# Designing a minibinder against a RelE/ParE family toxin

The target is a bacterial RelE/ParE family toxin from a type II toxin-antitoxin system.

Target sequence: MSLRIEWTPAAERDIRSLDRVTRERIRQAVSRFAASGYGDVTRLQGYAREWRLRVGQWRVRFTLLADAQTLVVLRILPRGQAYRT

Starting binder sequence: DEKEEIKTDLLLLSLKLTKYGVNLSNFIYEVEKDKKGKYKVKVIDKKDKSKVYFEVPYDKKNGSLRKIALLLFKLNKKDIKEGKKIIKEIFKQ

Folding the sequences together gives this model.
Amino acid sequence: MSLRIEWTPAAERDIRSLDRVTRERIRQAVSRFAASGYGDVTRLQGYAREWRLRVGQWRVRFTLLADAQTLVVLRILPRGQAYRT
Amino acid sequence: DEKEEIKTDLLLLSLKLTKYGVNLSNFIYEVEKDKKGKYKVKVIDKKDKSKVYFEVPYDKKNGSLRKIALLLFKLNKKDIKEGKKIIKEIFKQ
Repeated sequence: MSLRIEWTPAAERDIRSLDRVTRERIRQAVSRFAASGYGDVTRLQGYAREWRLRVGQWRVRFTLLADAQTLVVLRILPRGQAYRT
Repeated sequence: DEKEEIKTDLLLLSLKLTKYGVNLSNFIYEVEKDKKGKYKVKVIDKKDKSKVYFEVPYDKKNGSLRKIALLLFKLNKKDIKEGKKIIKEIFKQ
């Protein structure tokens, strides 16, 4: 089984701001996690349904929609910014 | 909603088990709340919903998710010793 991947407008803006190699690395890491659960993933403290996936210096914030079997990418932030709200 | 949290826990478990070759295509989860407000998880046959493979009382703090993972390994006739090792790795993170 694998999850469908959706990207919020904010996540689309975040990834467009990155260079091509970094964009490809992040898209592949998200794809691999959606396919097999592989990745450096941590639940965000204080958030019941938000996680981060570490990709080098970048943090991919996402949520899961269980009934739709969908991973929703929320933000792509550099280290140190992913947890400020 | 605690029911939705249980569903996402099960989704992530299923995703990780697939990496280790556990075939989950014939099963579905049902998450039910009893009259006392306690949750349980049923694993049922996708084509015959009267066929319940197992059900487990679910408490996030009592290792219920690990127990479900082990039962899914048993159901798939995987090596139980290797299954316990893999489950330990999955839940170490």

All structures and binding outcomes here are computed predictions, not laboratory measurements.

## 1. S to Y at position 14

Would changing S to Y at position 14 make the binder hold the target any differently? Yes, it is predicted to bind more weakly. S14, in the binder's first helix, rests against the target's M1, and tyrosine reaches only that same residue. The large ring finds no new partner, though the contacts do not show why it does worse. The starting design remains the current lead.

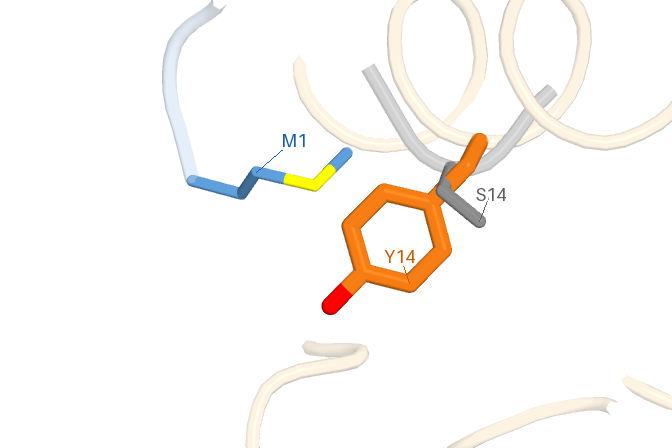
S to Y at position 14 beside target M1, with the old side chain gray, the new one orange and the target residue blue. Dashes in these pictures mark polar contacts in a single prediction; some don't hold up in repeat predictions, and the text doesn't count them.

## 2. L to E at position 15

Does L to E at position 15 weaken or strengthen the association? It weakens the predicted association greatly. Leucine, also in the first helix, lies against target L3, A34, S36 and G37, whereas the glutamate variant cannot be placed on the target with confidence. A likely reason is the cost of pulling a charged group out of water into a patch with no opposite charge to meet it.

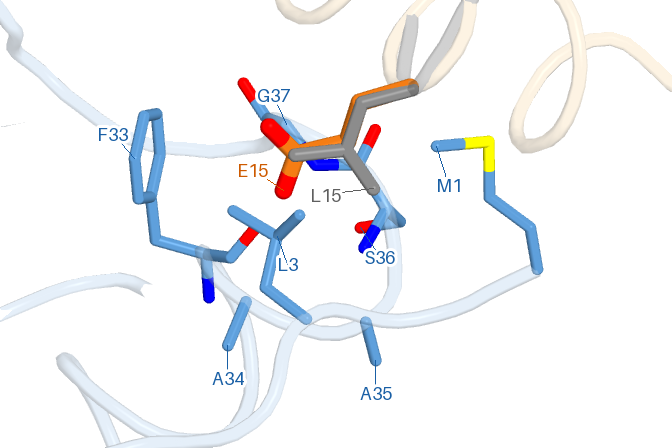
L to E at position 15, laid onto the earlier design's pose, with target M1, L3 and F33 through G37.

## 3. K to N at position 38

What happens to affinity when K to N at position 38 is introduced? Predicted affinity holds about steady. The position sits in the binder's second strand, where neither lysine nor asparagine keeps a lasting contact with the target, so removing the charge seems to matter little. The mutation is not carried forward.

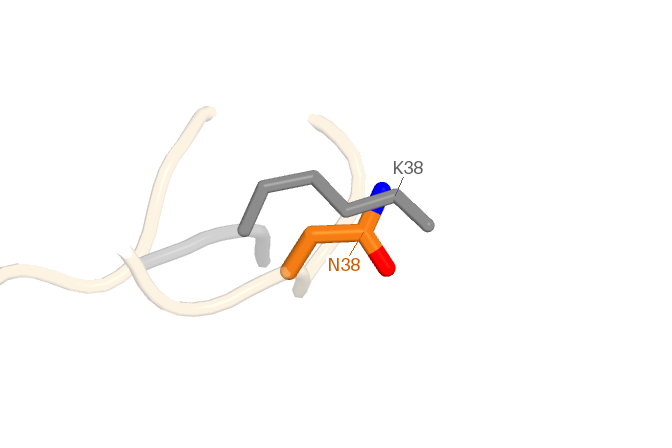
K to N at position 38, with no target residue close enough to draw.

## 4. T to Q at position 8

Would you expect T to Q at position 8 to help the binder engage the target? Yes, it is predicted to help, and the variant becomes the current lead. From the first helix, threonine only grazes target W51, L64 and A66. Glutamine forms hydrogen bonds with target R43, W51 and T63 and with the backbone of R49 and L64, and it also packs against those last two.

Its longer side chain ends in an amide that can both donate and accept hydrogen bonds, which probably suits polar groups beyond threonine's reach. Elsewhere, binder E5 gains a backbone hydrogen bond with target R43, while binder L11 loses touch with target M1.

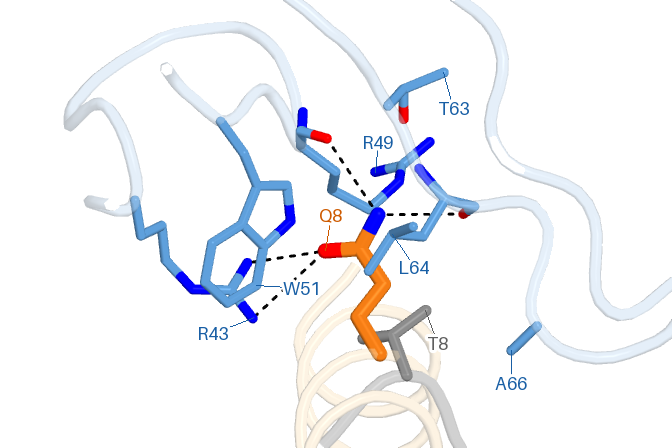
T to Q at position 8, with target R43, R49, W51, T63, L64 and A66.

## 5. L to M at position 12 and L to I at position 15

Would L to M at position 12, together with L to I at position 15, change how the binder holds the target? Yes, predicted binding is stronger, and both mutations join Q8 in the current lead. Binder L12 touches target F33 and W51; methionine keeps both and adds V41, F62 and L64. Its flexible, unbranched chain seems to fit further into this hydrophobic patch.

One helical turn along, leucine at position 15 touches target M1, L3 and A34 through G37, while isoleucine settles on a more uniformly nonpolar set: M1, L3 and F33. Binder Q8 and L11 also gain packing, although Q8 loses its hydrogen bonds to target R43 and R49, and binder E5 loses its bond to R43. This trial alone cannot divide the credit between the two mutations.

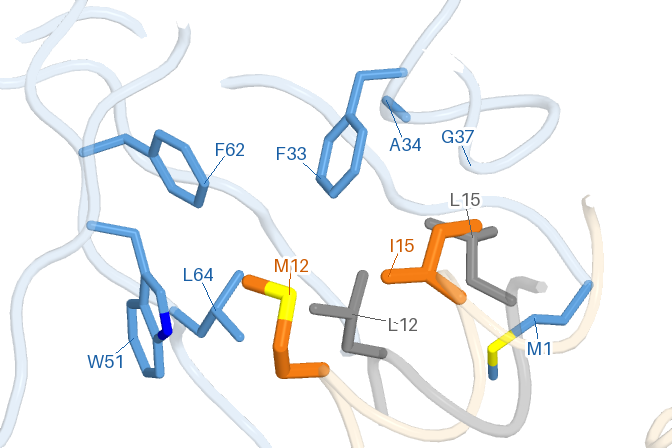
L to M at position 12 and L to I at position 15, with target M1, F33, A34, G37, W51, F62 and L64.

## 6. S to D at position 14 and I to M at position 15

Does pairing S to D at position 14 with I to M at position 15 weaken or strengthen the association? The modelled association is far weaker. In the current lead, S14 touches target M1 and I15 touches target M1, L3 and F33, but the variant has no reliable bound arrangement. A new charge beside a nonpolar patch could be responsible, as could the loss of isoleucine's branched shape. Neither mutation is kept.

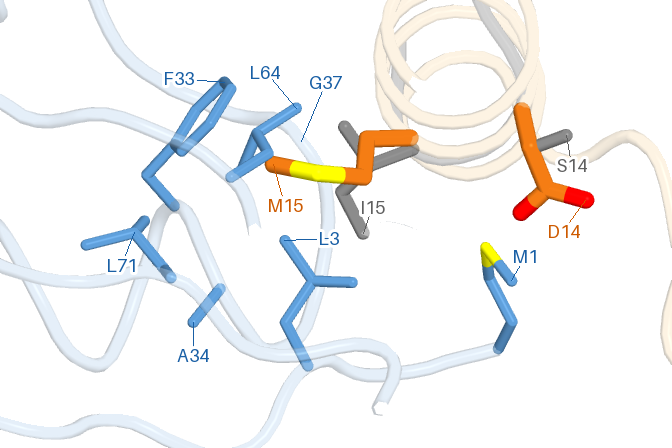
S to D at position 14 and I to M at position 15, laid onto the earlier design's pose, with target residues including M1, L3 and F33.

## 7. E to G at position 4 and L to M at position 11

What happens to affinity with E to G at position 4 and L to M at position 11? Predicted affinity falls. Binder E4 packs against target R49 and forms a salt bridge with it, though it also lies near the like charge of target D67. Glycine hardly reaches R49 and generally makes a helix less stable. At position 11, methionine keeps leucine's contacts with target L3, L64, A66 and Q69 but trades M1 for L65.

Binder K16 also lets go of target V41, and gains such as a salt bridge from binder D1 to target R49 apparently do not compensate. Either mutation could be the cause, and both are dropped.

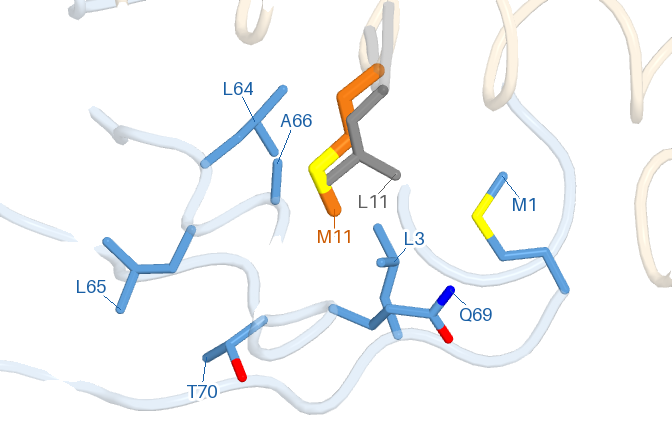
L to M at position 11, with target M1, L3, L64, L65, A66, Q69 and T70.

## 8. T to N at position 18

Would you expect T to N at position 18 to help engagement? No, predicted engagement is essentially unaffected. Both residues lean from the first helix onto target S36, and asparagine adds a hydrogen bond to the backbone of target M1. Binder Q93 picks up target T42, while binder K19 loses target G37. The new bond may simply replace one with water, for little net gain. The current lead keeps threonine.

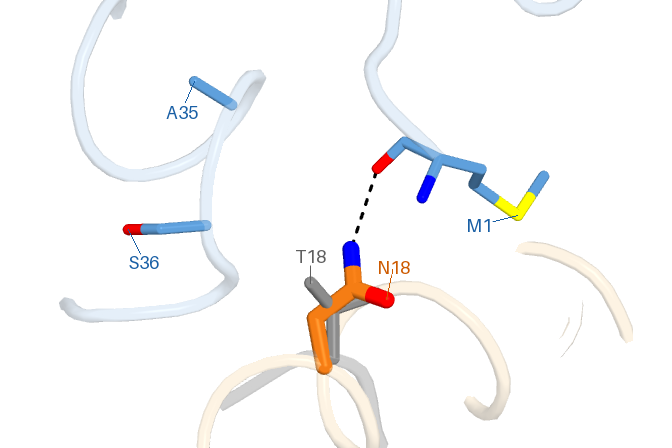
T to N at position 18, with target M1, A35 and S36.

## 9. T to H at position 18

Would T to H at position 18 leave binding any different from that of the current lead? Yes, it is computed to be weaker. Histidine bonds to the backbone of target M1, as asparagine does, but gives up the contact with target S36. Binder I15 and K16 also lose their packing against target M1 and V41, respectively. The bulkier ring may disturb how this stretch of helix sits.

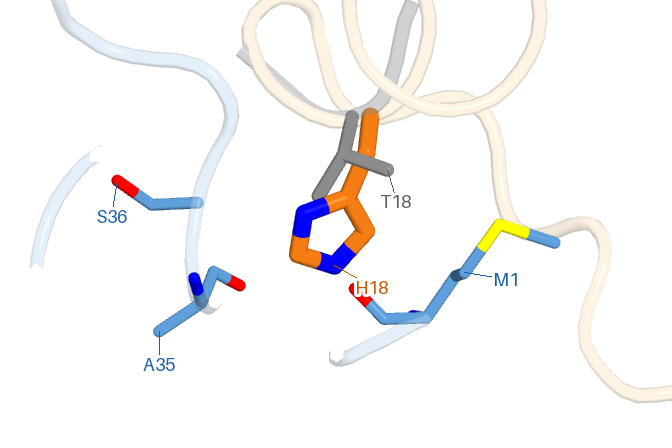
T to H at position 18, with target M1, A35 and S36.

## 10. E to W at position 4 and K to I at position 19

Does E to W at position 4, combined with K to I at position 19, weaken or strengthen the association? It sharply weakens the predicted association. Tryptophan still touches target R49 but cannot make glutamate's salt bridge. Isoleucine keeps lysine's packing against target G37 and Y38, but the hydrogen bond between the backbones of position 19 and target S36 disappears.

Despite a few new contacts elsewhere, binder K7 loses its salt bridge to target D67, and binder L11 leaves target M1 and L3. This suggests a shift along the first helix, which cannot be assigned to either mutation alone.

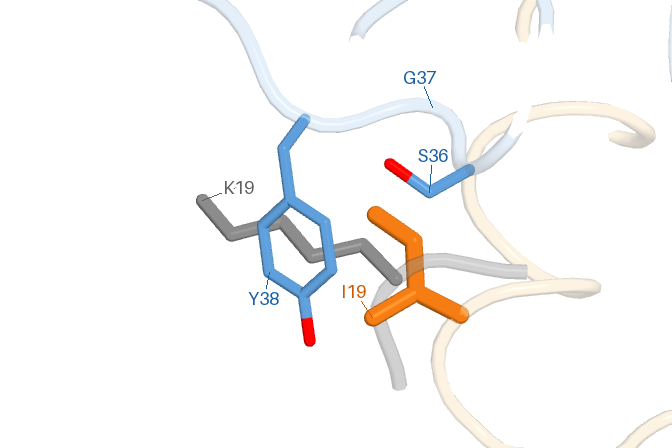
K to I at position 19, with target S36, G37 and Y38.

## 11. Y to F at position 39

What happens to affinity when Y to F at position 39 is introduced? Computed affinity stays about level. The mutation removes a hydroxyl group from the binder's second strand, and neither ring is in sustained contact with the target. The current lead keeps tyrosine.

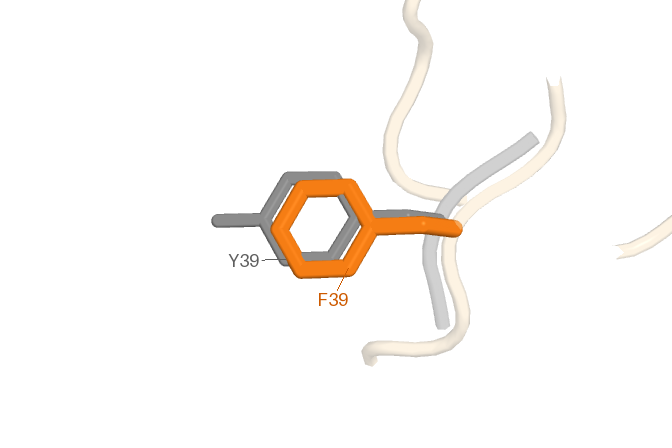
Y to F at position 39, with no target residue near enough to show.

## 12. M to I at position 12

Would you expect M to I at position 12 to help the binder engage the target? No, it is predicted to hinder engagement. Isoleucine retains methionine's contacts with target F33, W51, F62 and L64 but misses V41, and binder K60 comes near the like charge of target R43. Being hydrophobic seems insufficient here: a shorter chain that branches close to the backbone probably fills the patch less well.

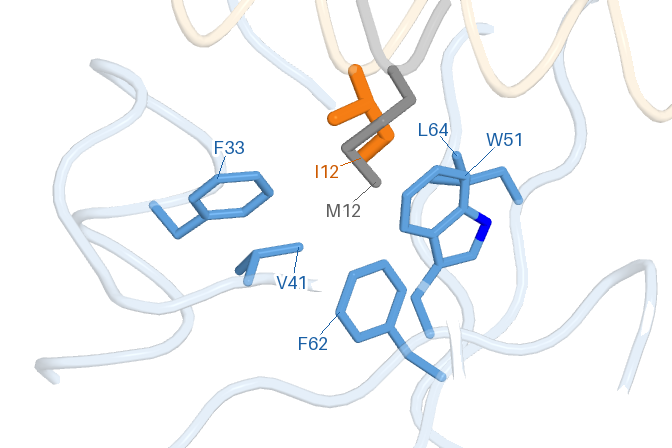
M to I at position 12, with target F33, V41, W51, F62 and L64.

## 13. I to L at position 15

Would I to L at position 15 alter binding? Yes, the variant is predicted to bind more weakly. Both isomers touch target M1, L3 and F33, but with leucine, neighbouring binder K16 loses both its packing against target V41 and its hydrogen bond to that residue's backbone. Isoleucine's shape may therefore help seat the helix. Because this reverses just one mutation from trial 5, it shows that I15 contributes when M12 is present.

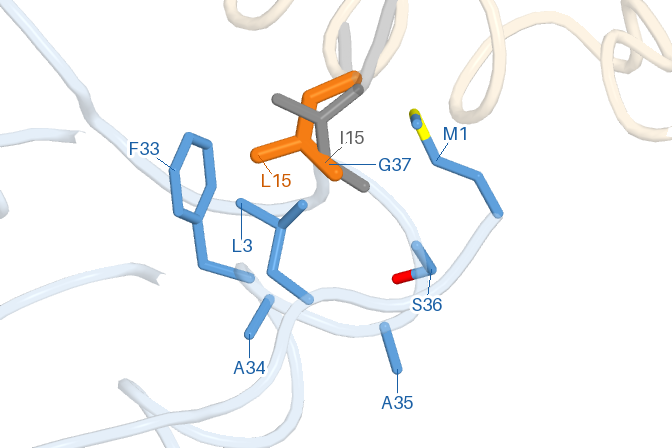
I to L at position 15, with target M1, L3 and F33 through G37.

## 14. M to Y at position 12

Does M to Y at position 12 weaken or strengthen the association? The predicted association is much weaker. Methionine nestles among target F33, V41, W51, F62 and L64, while the tyrosine variant finds no convincing placement. Although the patch is rich in aromatic residues, it probably lacks room for a rigid ring or a partner for its hydroxyl. Methionine stays.

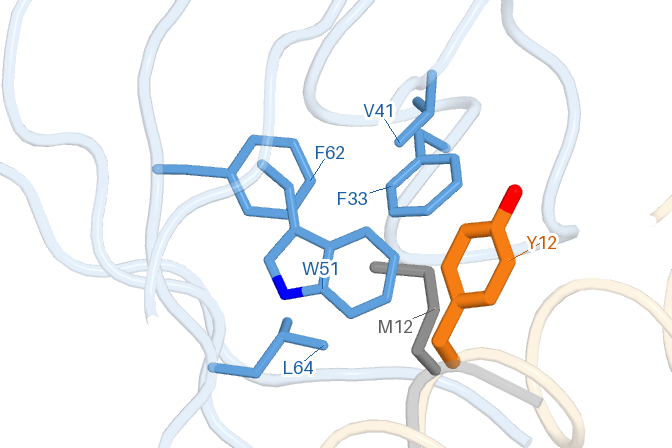
M to Y at position 12, laid onto the earlier design's pose, with target F33, V41, W51, F62 and L64.

## 15. F to L at position 91

What happens to affinity with F to L at position 91? Predicted affinity rises, and the mutation enters the current lead. The position is in the binder's third helix, and neither side chain makes a persistent target contact. Nearby, binder Q93 now rests on target T42, but that contact also appears in trial 8 without an overall benefit. The smaller residue may adjust the binder's own packing; the contacts do not settle the reason.

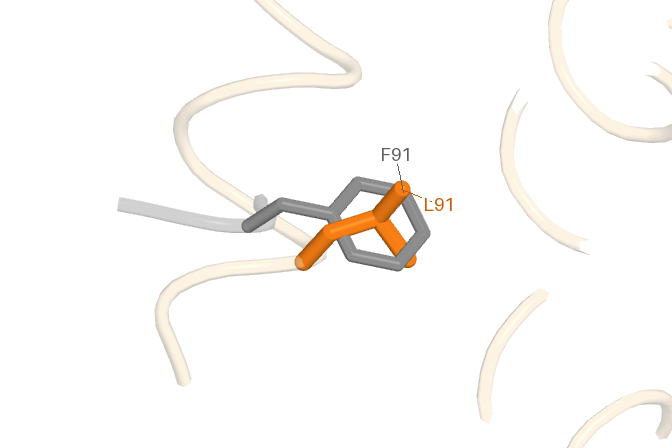
F to L at position 91, with no target residue close enough to draw.

## 16. I to S at position 15

Would you expect I to S at position 15 to help engagement? No, it is predicted to hinder it severely. In the current lead, isoleucine lies against target M1 and F33; with serine, the binder's placement becomes uncertain. A small polar side chain presumably cannot cover this surface. Taken with the glutamate result, this suggests that position 15 needs hydrophobic bulk, and that merely being uncharged is not enough.

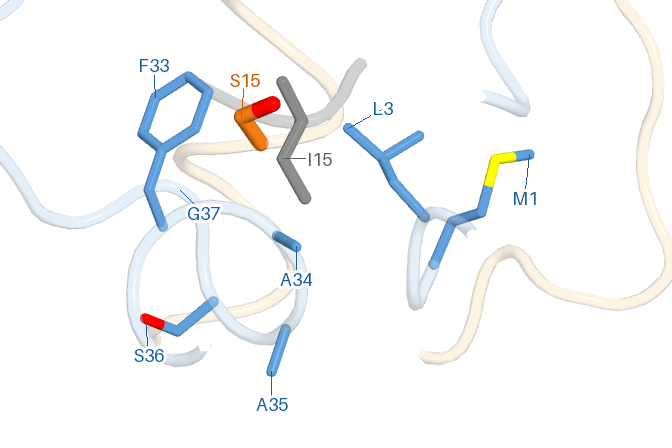
I to S at position 15, with target M1, L3 and F33 through G37.

## 17. K to D at position 7

Would K to D at position 7 make the binder hold the target any differently? Yes, predicted binding is far weaker. Lysine reaches from the first helix to form a salt bridge with target D67, whereas aspartate keeps no stable target contact. Binder L11 also loses target L3, and binder S14 loses target M1. Reversing the charge removes an attraction and may add repulsion, so the result fits a need for positive charge here. The mutation is dropped.

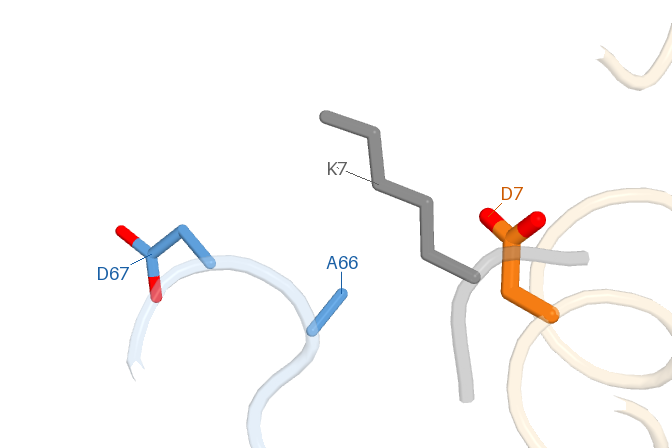
K to D at position 7, with target A66 and D67.

## The best design and what the target favors

The best design comes from trial 15 and carries T to Q at position 8, L to M at position 12, L to I at position 15 and F to L at position 91. It is predicted to bind far better than the starting design, with a confidently modelled interface.

Final binder sequence: DEKEEIKQDLLMLSIKLTKYGVNLSNFIYEVEKDKKGKYKVKVIDKKDKSKVYFEVPYDKKNGSLRKIALLLFKLNKKDIKEGKKIIKEILKQ

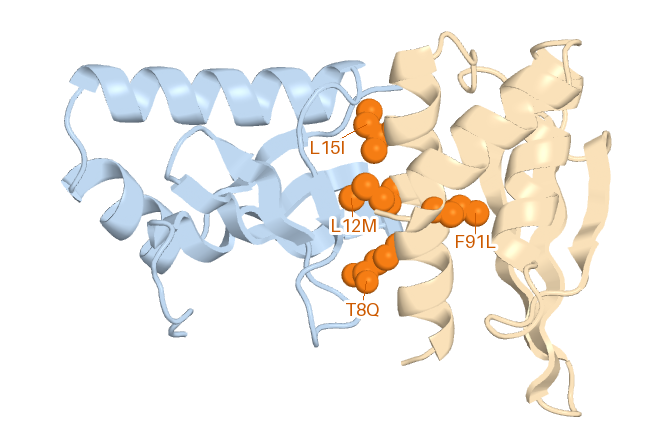
The whole final complex, with the target pale blue, the binder pale orange and the side chains that differ from the start as orange spheres.

The predictions favor an interface carried by the binder's first helix, with a closely fitted hydrophobic center. Position 12 suits flexible methionine, which reaches target F33, V41, W51, F62 and L64 and outperforms isoleucine and tyrosine, though it is never compared with leucine on its own. Position 15 prefers isoleucine, against target M1 and F33, even over leucine. Binder L11 extends this surface toward target L3, L64 and A66.

Around that center, the predictions favor glutamine at position 8, which keeps a hydrogen bond to the backbone of target L64, and lysine at position 7, opposite target D67. The best design also pairs binder E4 with target R49, binder D9 with target R43, binder K16 with target V41 and binder K19 with target S36 through Y38, although no trial mutates any of these binder residues alone. Small polar residues suit the edges: serine at position 14, and threonine or asparagine at position 18. Leucine is favored at position 91, apparently through an indirect effect.

The changes to avoid, by these predictions, are polar or charged residues at position 15, tyrosine at positions 12 and 14, histidine at position 18, and a negative charge at position 7 facing the target's D67.